Client: What is the target, and where does the binder sit?

Consultant: It is an ECF-like RNA polymerase sigma-70 protein from Rhodopirellula baltica, possibly a single domain of it. The site spans several helices and their connecting loops. All structures and binding outcomes here come from computation, not measurement.

Client: Here is the target: MDSRQQQAEFVRLLSANHRRIQSFILTLLPDQDLAQDAMQNTSVVMWQKFQQFEPGTDFTAWAFRIARYEVLALMRIHGKVRMIFDESLCESIADDVERHGANVDVRMQILNECLSMLSAKDSELLTRRYEEGATIKSVAESVGRPIEGMYKAMSRIHRALFECTRRKLATSE

And the starting 64-residue minibinder: SKEKVAERLREYIDESAQNDEQREALKRLLERILKSAKNTPEEELKEFEKQAIYLLLIYLFVFL

Predicted structure:
Amino acid sequence: MDSRQQQAEFVRLLSANHRRIQSFILTLLPDQDLAQDAMQNTSVVMWQKFQQFEPGTDFTAWAFRIARYEVLALMRIHGKVRMIFDESLCESIADDVERHGANVDVRMQILNECLSMLSAKDSELLTRRYEEGATIKSVAESVGRPIEGMYKAMSRIHRALFECTRRKLATSE
Amino acid sequence: SKEKVAERLREYIDESAQNDEQREALKRLLERILKSAKNTPEEELKEFEKQAIYLLLIYLFVFL
């Protein structure tokens, strides 16, 4: 296969799999700006190594292995986030991403829209709950509310997010 | 400690799951997450918990 044919085949495979690779990275990496960087880095490395890719084998699995490595490298460079999930867990996540198809990024966008629609008060409660080490008790104490009321508030917030995402998914077809 | 992290993650599942099917799916995912953390040193447990909560969130609202 000559160089022009090899370039065309790479572009075809990358284009067909771009959303799956991006979705896998987004599942692993909590920072959307870093996930964008990881996607760019992954694409560059995939091109550099494409001559080593054996035609007829699983391109998506090959790409996910590169993506995992580039996510790990990016986390080390930034020093604040380290992916500590092992290869077996990452392979299980990759299977779930492939089963759900290319719509994972759309569903993540819908979740972000629903999060932005929360009241400022509810958004702050949820933000505090998702911090490492947080418990319902610690969140309730931080805002001066009874623990029993905080359980009800968190359940209401999670239900509101669930219902919002379901409505938006239904209207997106 | 690892056991306190696991307890907090189980509490998150119980409060966030909307039905028993979601709750059981998230509990199975948590078992895989905790097995992956078997060799995680104590100074990295805060980042582990943060990544674990994010993964549970994605599964709850995106996959399940």
């Amino acid at each position: 296969m000559d160089s022009r044919q090899q370039q065309a085949e790479f572009v075809r495979l990358l284009s067909a799999n771009h959303r799956r690779i991006q979705s896998f990275i987004l599942t692993l990496l909590p920072d959307q700006d870093l996930a964008q960087d990881a996607m760019q880095n992954t694409s560059v490395v995939m091109w550099q190594k494409f001559q080593q890719f054996e035609p007829g084998t699983d391109f998506t699995a090959w790409a996910f292995r590169i993506a995992r490595y580039e996510v790990l490298a990016l986390m080390r460079i930034h020093g604040k986030v380290r992916m500590i999930f092992d290869e077996s867990l990452c392979e299980s996540i990759a299977d779930d991403v492939e089963r759900h198809g290319a719509n994972v990024d759309v569903r993540m966008q819908i979740l972000n829209e629903c999060l932005s629609m929360l009241s400022a008060k509810d958004s702050e409660l949820l933000t505090r709950r998702y911090e490492e080490g947080a418990t319902i008790k610690s969140v309730a104490e931080s805002v001066g509310r009874p623990i029993e009321g905080m359980y009800k508030a968190m359940s209401r917030i999670h239900r509101a997010l669930f219902e919002c995402t379901r409505r938006k998914l239904a209207t997106s077809e | 400690s690892k056991e306190k992290v696991a307890e907090r993650l189980r509490e998150y599942i119980d409060e966030s799951a909307q039905n028993d099917e979601q709750r059981e799916a998230l509990k199975r995912l948590l078992e895989r997450i905790l097995k992956s953390a078997k060799n995680t040193p104590e100074e990295e447990l805060k980042e582990f918990e943060k990544q674990a909560i994010y993964l549970l969130l994605i599964y709850l609202f995106v996959f399940l």

My swaps are always in the binder, and the residues they touch are the target's. What about I53M, where Ile53 in the third helix rests against Tyr130?

Consultant: Predicted affinity increases, making this the running best. Met53 keeps the same partner, and its flexible chain may fit the ring better.

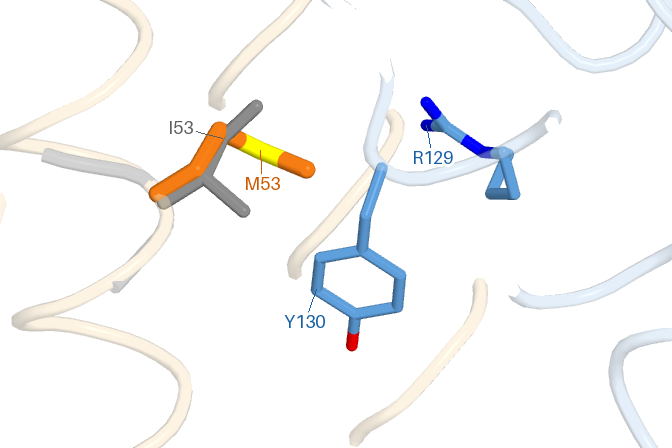
I53M near target Arg129 and Tyr130, with the old side chain gray, the new orange and the target blue. Only one of the repeated predictions is pictured each time, with dashes for its possible hydrogen bonds; the text goes by what most predictions agree on, which may be fewer bonds.

Client: On that design, Q22M, K50Y, Q51L and Y59R? Gln22 touches Phe162, Lys50 meets Glu132 near Lys80, Gln51 contacts Met75, Ile84 and Phe85, and Tyr59 hydrogen-bonds to Asp96.

Consultant: Predicted affinity decreases sharply. No reliable binding arrangement emerges, so no single swap can be blamed.

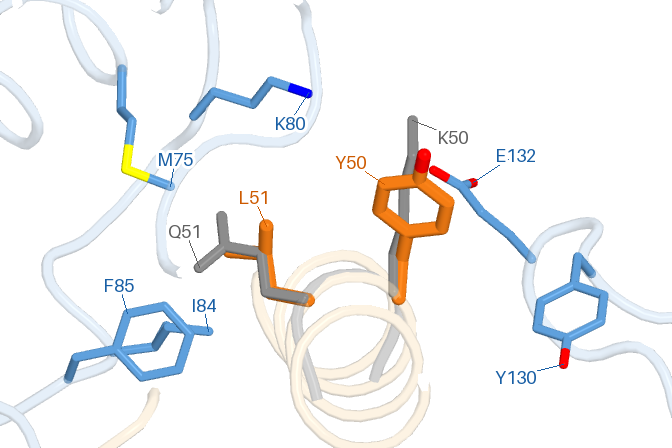
Q51L and K50Y overlaid on the earlier pose, near target Ile84, Phe85 and Glu132.

Client: A37Q alone? Ala37, in the second helix, has no lasting contact.

Consultant: Predicted affinity is essentially unchanged, and the swap is left out. Gln37 finds no stable partner either.

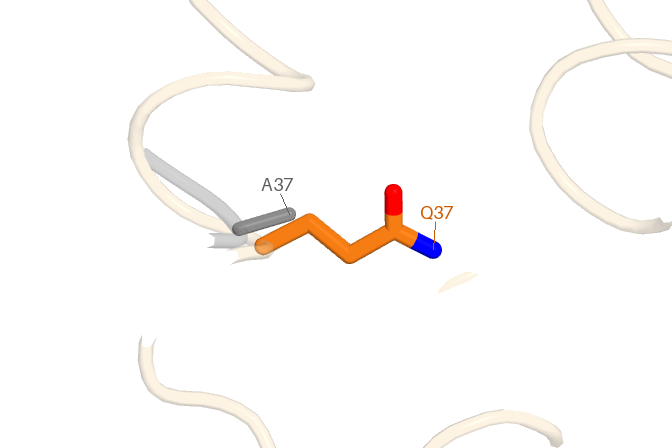
A37Q, with no target residue close enough to draw.

Client: E47D, Q51M, Y59F and F61E? Glu47 touches Lys80 and Val81, Gln51 lies by Ile84, Tyr59 bonds to Asp96, and Phe61 nestles among Leu111, His158, Leu161 and Phe162.

Consultant: There is a large decrease in predicted affinity, with no trustworthy pose. Putting charged Glu61 in a greasy pocket is a plausible cause, though Phe59 also lacks the hydrogen-bonding hydroxyl.

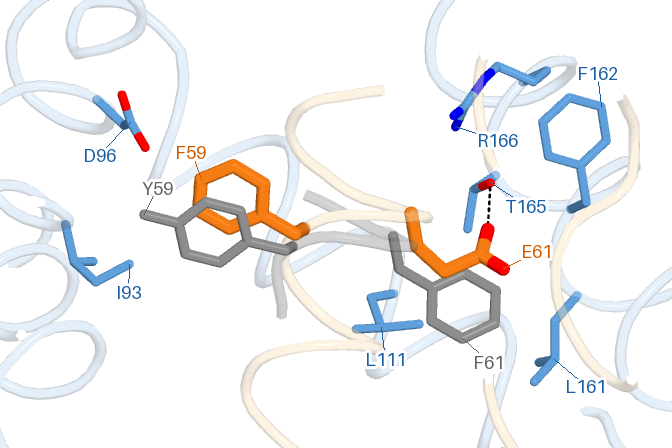
F61E and Y59F near target Leu111, Leu161, Phe162 and Asp96.

Client: E15A, Q18E and F48Y? Glu15, in the first helix, forms a salt bridge with Arg129, the loop's Gln18 touches Arg159 and Phe162, and Phe48 touches Ile84.

Consultant: Predicted affinity decreases. Ala15 only grazes Ile136, Glu18 keeps just Phe162, and Tyr48 stays on Ile84. The binder's Glu11 takes over the salt bridge, but perhaps cannot make up for the lost packing.

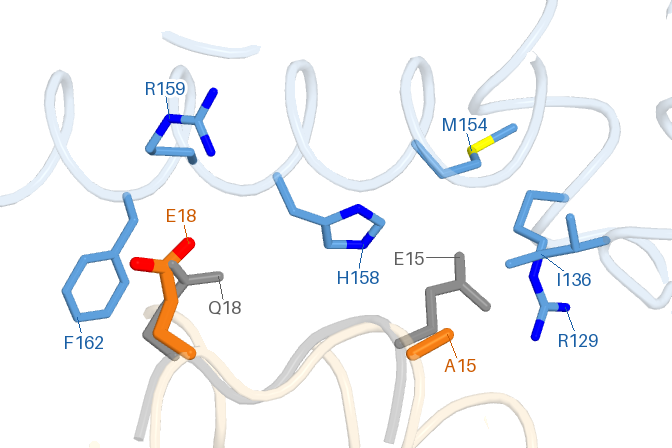
E15A and Q18E near target Arg129, Ile136, Arg159 and Phe162.

Client: E47S and A52P? Glu47 lies against Lys80 and Val81, while Ala52 brushes Ile84.

Consultant: Predicted affinity decreases steeply, and the complex is uncertain. Proline lacks the backbone NH a helix needs, so it probably disrupts the third helix.

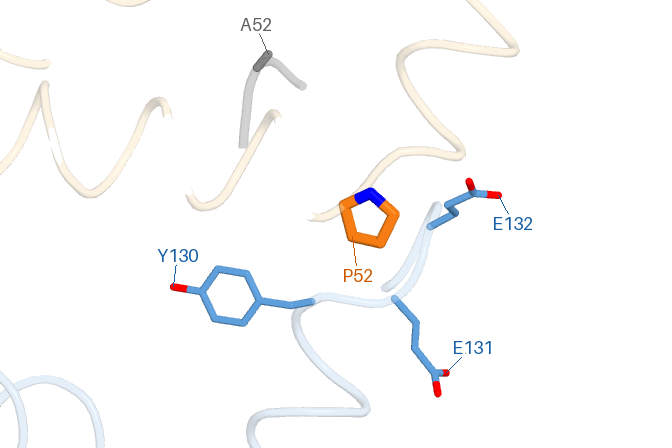
A52P overlaid on the earlier pose, near target Tyr130, Glu131 and Glu132.

Client: S16V, A37Q, L57F and F61H? Ser16 touches His158, Ala37 has no partner, Leu57 touches Tyr130, and Phe61 occupies the Leu111 pocket.

Consultant: Predicted affinity increases, and all four enter the running best. Val16 and His61 keep their predecessors' partners, and Gln37 stays free. Phe57 adds Leu111, His158 and Leu161, so better filling may help, though no design isolates that swap.

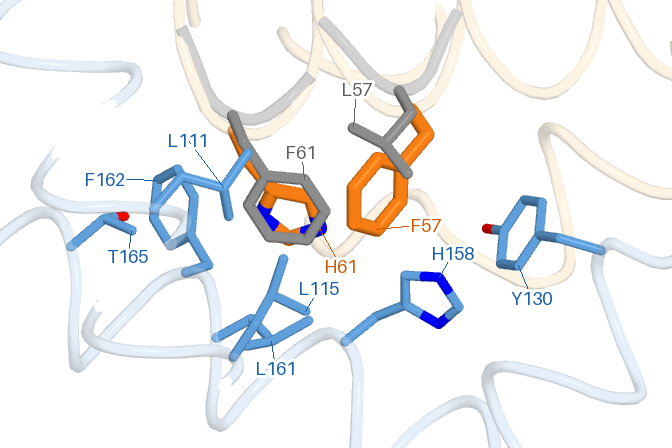
F61H and L57F near target Leu111, Tyr130, His158, Leu161 and Phe162.

Client: R32M, L55Y and F57I? Arg32 hydrogen-bonds to Ser92 and pairs with Asp96, Leu55 touches Ile93, and Phe57 spans Leu111 to Tyr130.

Consultant: Predicted affinity holds about level, so the running best stays. Met32 meets Leu89 and Ser92, and Tyr55 adds Thr27, Met83 and Phe85, while Ile57 only skims Tyr130 and His158. Gains and losses may cancel.

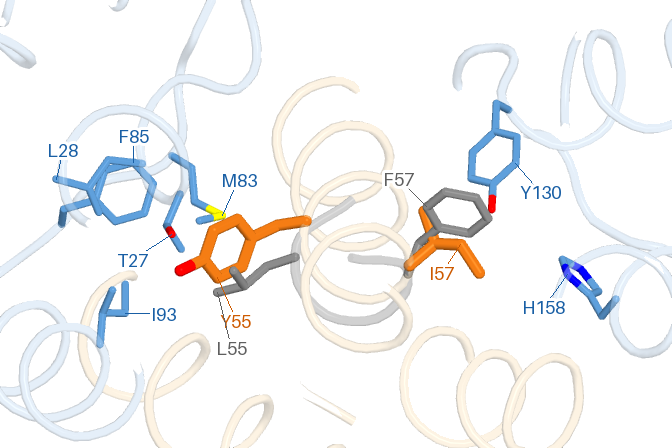
L55Y and F57I near target Thr27, Phe85, Ile93 and Tyr130.

Client: L55Y with L60W? Leu55 sits on Ile93, and Leu60 just reaches His158 and Phe162.

Consultant: Here predicted affinity decreases greatly, although Tyr55 adds Thr27, Phe85 and a hydrogen bond to Asp96, and Trp60 rests on Phe162. The contacts don't explain it. Tyr55 was tolerated in other company, making tryptophan's bulk a suspect.

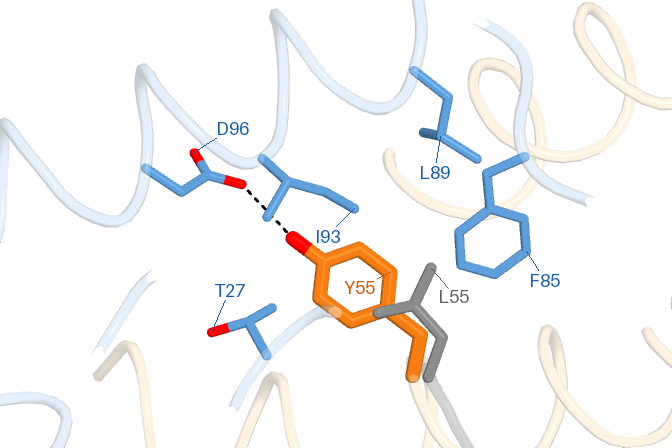
L55Y near target Thr27, Phe85, Ile93 and Asp96.

Client: V16L, Q18D, E44F and F63A? Val16 touches His158, Gln18 hydrogen-bonds to Arg159, Glu44 touches Arg82, and Phe63 sits among Thr27, Asp96, Val97, His100 and Val104.

Consultant: The decrease in predicted affinity is large, and no dependable pose remains. Alanine cannot fill the space of Phe63, a likely contributor.

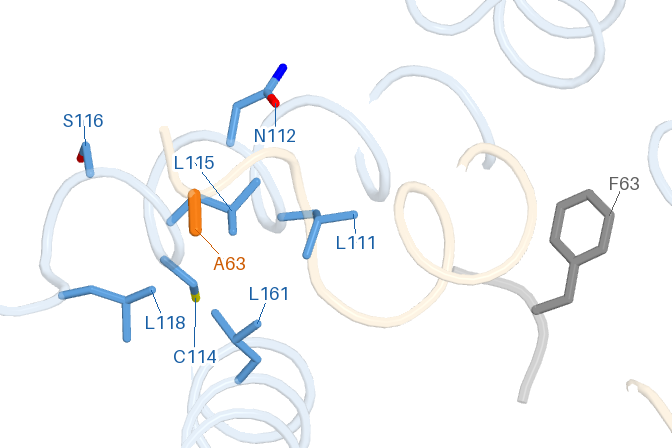
F63A overlaid on the earlier pose, near target Leu111, Leu115 and Leu161.

Client: R32M, S36K, F57V and F63D? Arg32 engages Ser92 and Asp96, Ser36 skims the loop around Ile84, Phe57 reaches Leu161, and Phe63 lies by Asp96 and Val97.

Consultant: Predicted affinity decreases heavily, without a credible complex. Both aromatic rings are gone, and Asp63 would plausibly repel the target's Asp96.

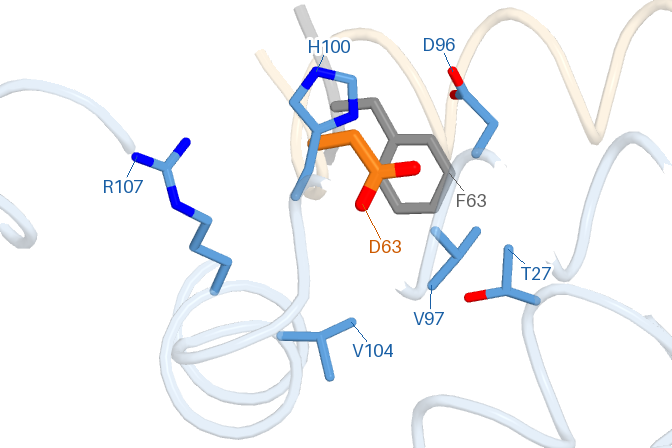
F63D near target Asp96, Val97, His100 and Val104.

Client: L29F and Y54H? Leu29, in the second helix, has no consistent contact, and Tyr54 leans on Pro30.

Consultant: This pair increases predicted affinity and joins the running best. Phe29 reaches Leu89 and Ile93, while His54 only brushes Pro30 and Tyr130. The added hydrophobic packing is the likelier reason.

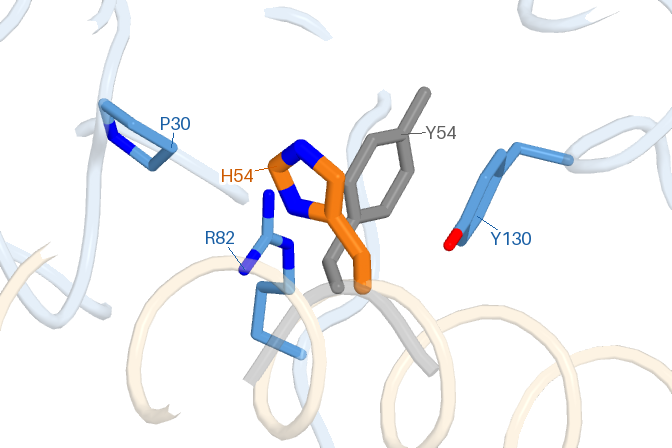
Y54H near target Pro30, Arg82 and Tyr130.

Client: Q18W, K50R and V62I? Gln18 bonds to Arg159, Lys50 touches Glu132, and Val62 contacts Val104 and Met108, its backbone bonding to Arg107.

Consultant: Predicted affinity barely moves, so none is kept. Trp18 shifts to Phe162, Arg50 adds Tyr130 and Glu131, and Ile62 adds packing on Arg107. The binder's His61 loses His158 and Phe162, possibly offsetting these additions.

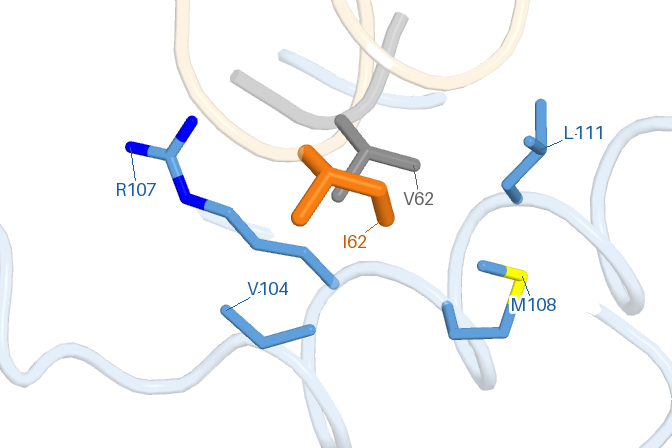
V62I near target Val104, Arg107 and Met108.

Client: Y59K? Tyr59 lies against Asp96 and hydrogen-bonds to it.

Consultant: Predicted affinity stays much the same, and tyrosine remains. Lys59 forms a salt bridge with Asp96, apparently an even trade.

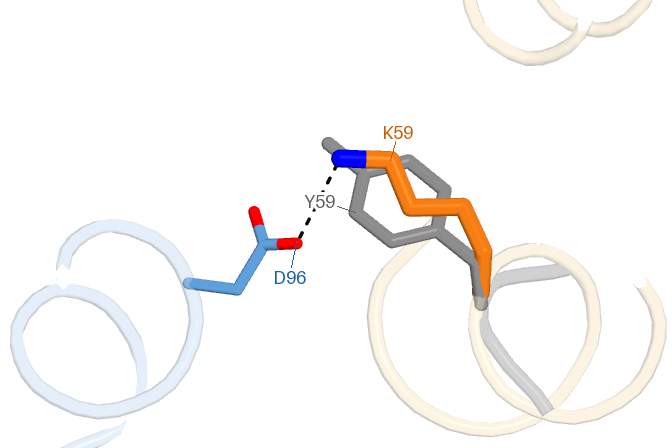
Y59K near target Asp96.

Client: Q22R, R32K, Q51H and L55E? Gln22 touches Phe162, Arg32 bonds to Ser92, Gln51 touches Ile84, and Leu55 contacts Phe85 and Ile93.

Consultant: Predicted affinity decreases by a wide margin. Lys32 keeps Ser92 and His51 moves to Val81 and Met83. Glu55 loses both hydrophobic partners, and Arg22 approaches the target's like-charged Arg166, either of which could be costly.

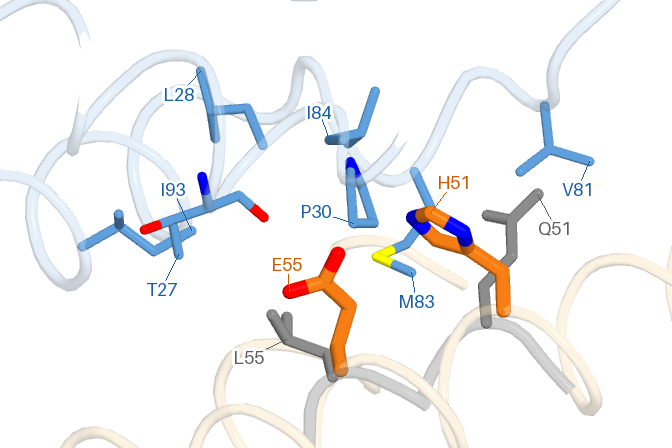
L55E and Q51H near target Val81, Met83, Ile84 and Ile93.

Client: Y12F, E47A, F57M and H61M? Tyr12 hydrogen-bonds to Tyr130, Glu47's backbone bonds to like-charged Glu132, and Phe57 and His61 share Leu111, His158 and Leu161.

Consultant: There is no real change in predicted affinity, and the running best stands. Phe12 still meets Tyr130, Ala47 makes only glancing contacts, and Met57 keeps just Tyr130. Met61 retains the pocket and adds a backbone bond to Arg166, perhaps compensating.

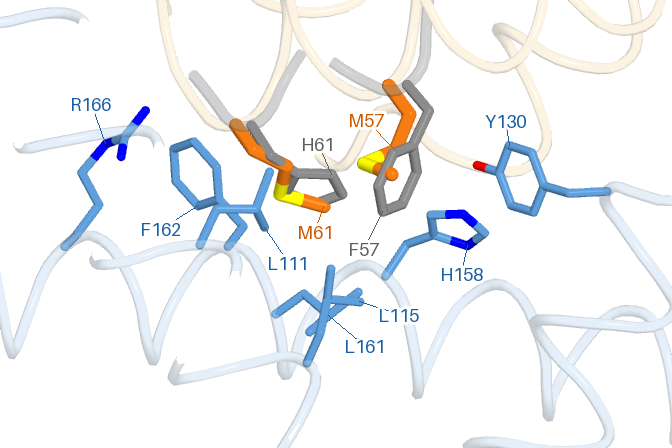
H61M and F57M near target Leu111, Tyr130, Leu161 and Arg166.

Client: M53L and I58L? Met53 touches Tyr130, and Ile58 touches Pro30 and Met108.

Consultant: Predicted affinity is about equal, so neither is carried forward. Leu53 keeps Tyr130, and Leu58 trades Pro30 for Thr27. Similar hydrophobic chains seem to serve similarly.

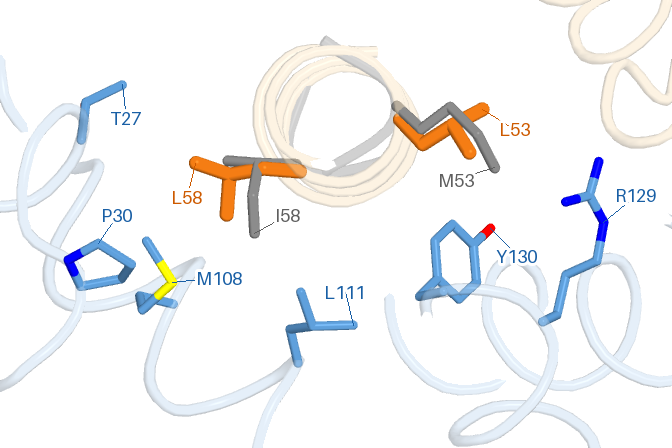
I58L and M53L near target Thr27, Pro30, Met108 and Tyr130.

Client: Y12F, K27E and Q51N? Tyr12 bonds to Tyr130, Lys27 has no regular partner, and Gln51 touches Ile84.

Consultant: Predicted affinity increases, and all three are kept. Phe12 rests on Tyr130 without the hydrogen bond, Glu27 stays free, and Asn51 adds Arg82. That addition may help, but contacts are lost elsewhere and the cause is unclear.

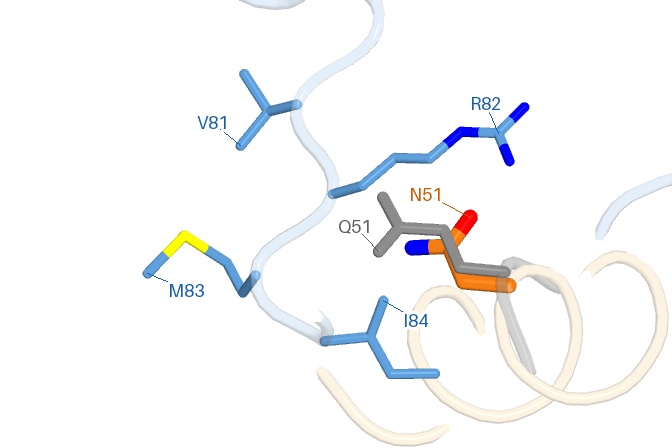
Q51N near target Arg82 and Ile84.

Client: Which design is best overall?

Consultant: That last one, with predicted affinity far above the start: SKEKVAERLREFIDEVAQNDEQREALERFLERILKSQKNTPEEELKEFEKNAMHLLFIYLHVFL

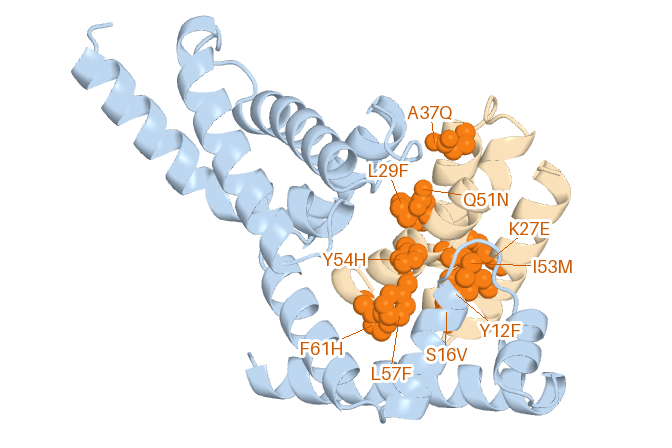
The final complex, target pale blue and binder pale orange, with side chains that differ from the start as orange spheres.

Client: What does this target want from a binder?

Consultant: The predictions favor a largely hydrophobic face on the third helix. Binder Phe57 and His61 sit against target Leu111 and Leu161, Ile58 and Val62 against Met108, and Phe63 against Val97, His100 and Val104. Methionines at 57 and 61 are tolerated together. Target Tyr130 suits nonpolar neighbors such as Phe12 and Met53, while binder Phe29 and Leu55 cover the patch from Ile84 to Ile93.

Around these, the predictions favor complementary polar groups: binder Glu15 for target Arg129, and tyrosine or lysine at 59 for Asp96. They disfavor acids at binder positions 55, 61 and 63, alanine at 15 or 63, tryptophan at 60 and proline within the third helix, although each of those warnings comes from a design with several swaps.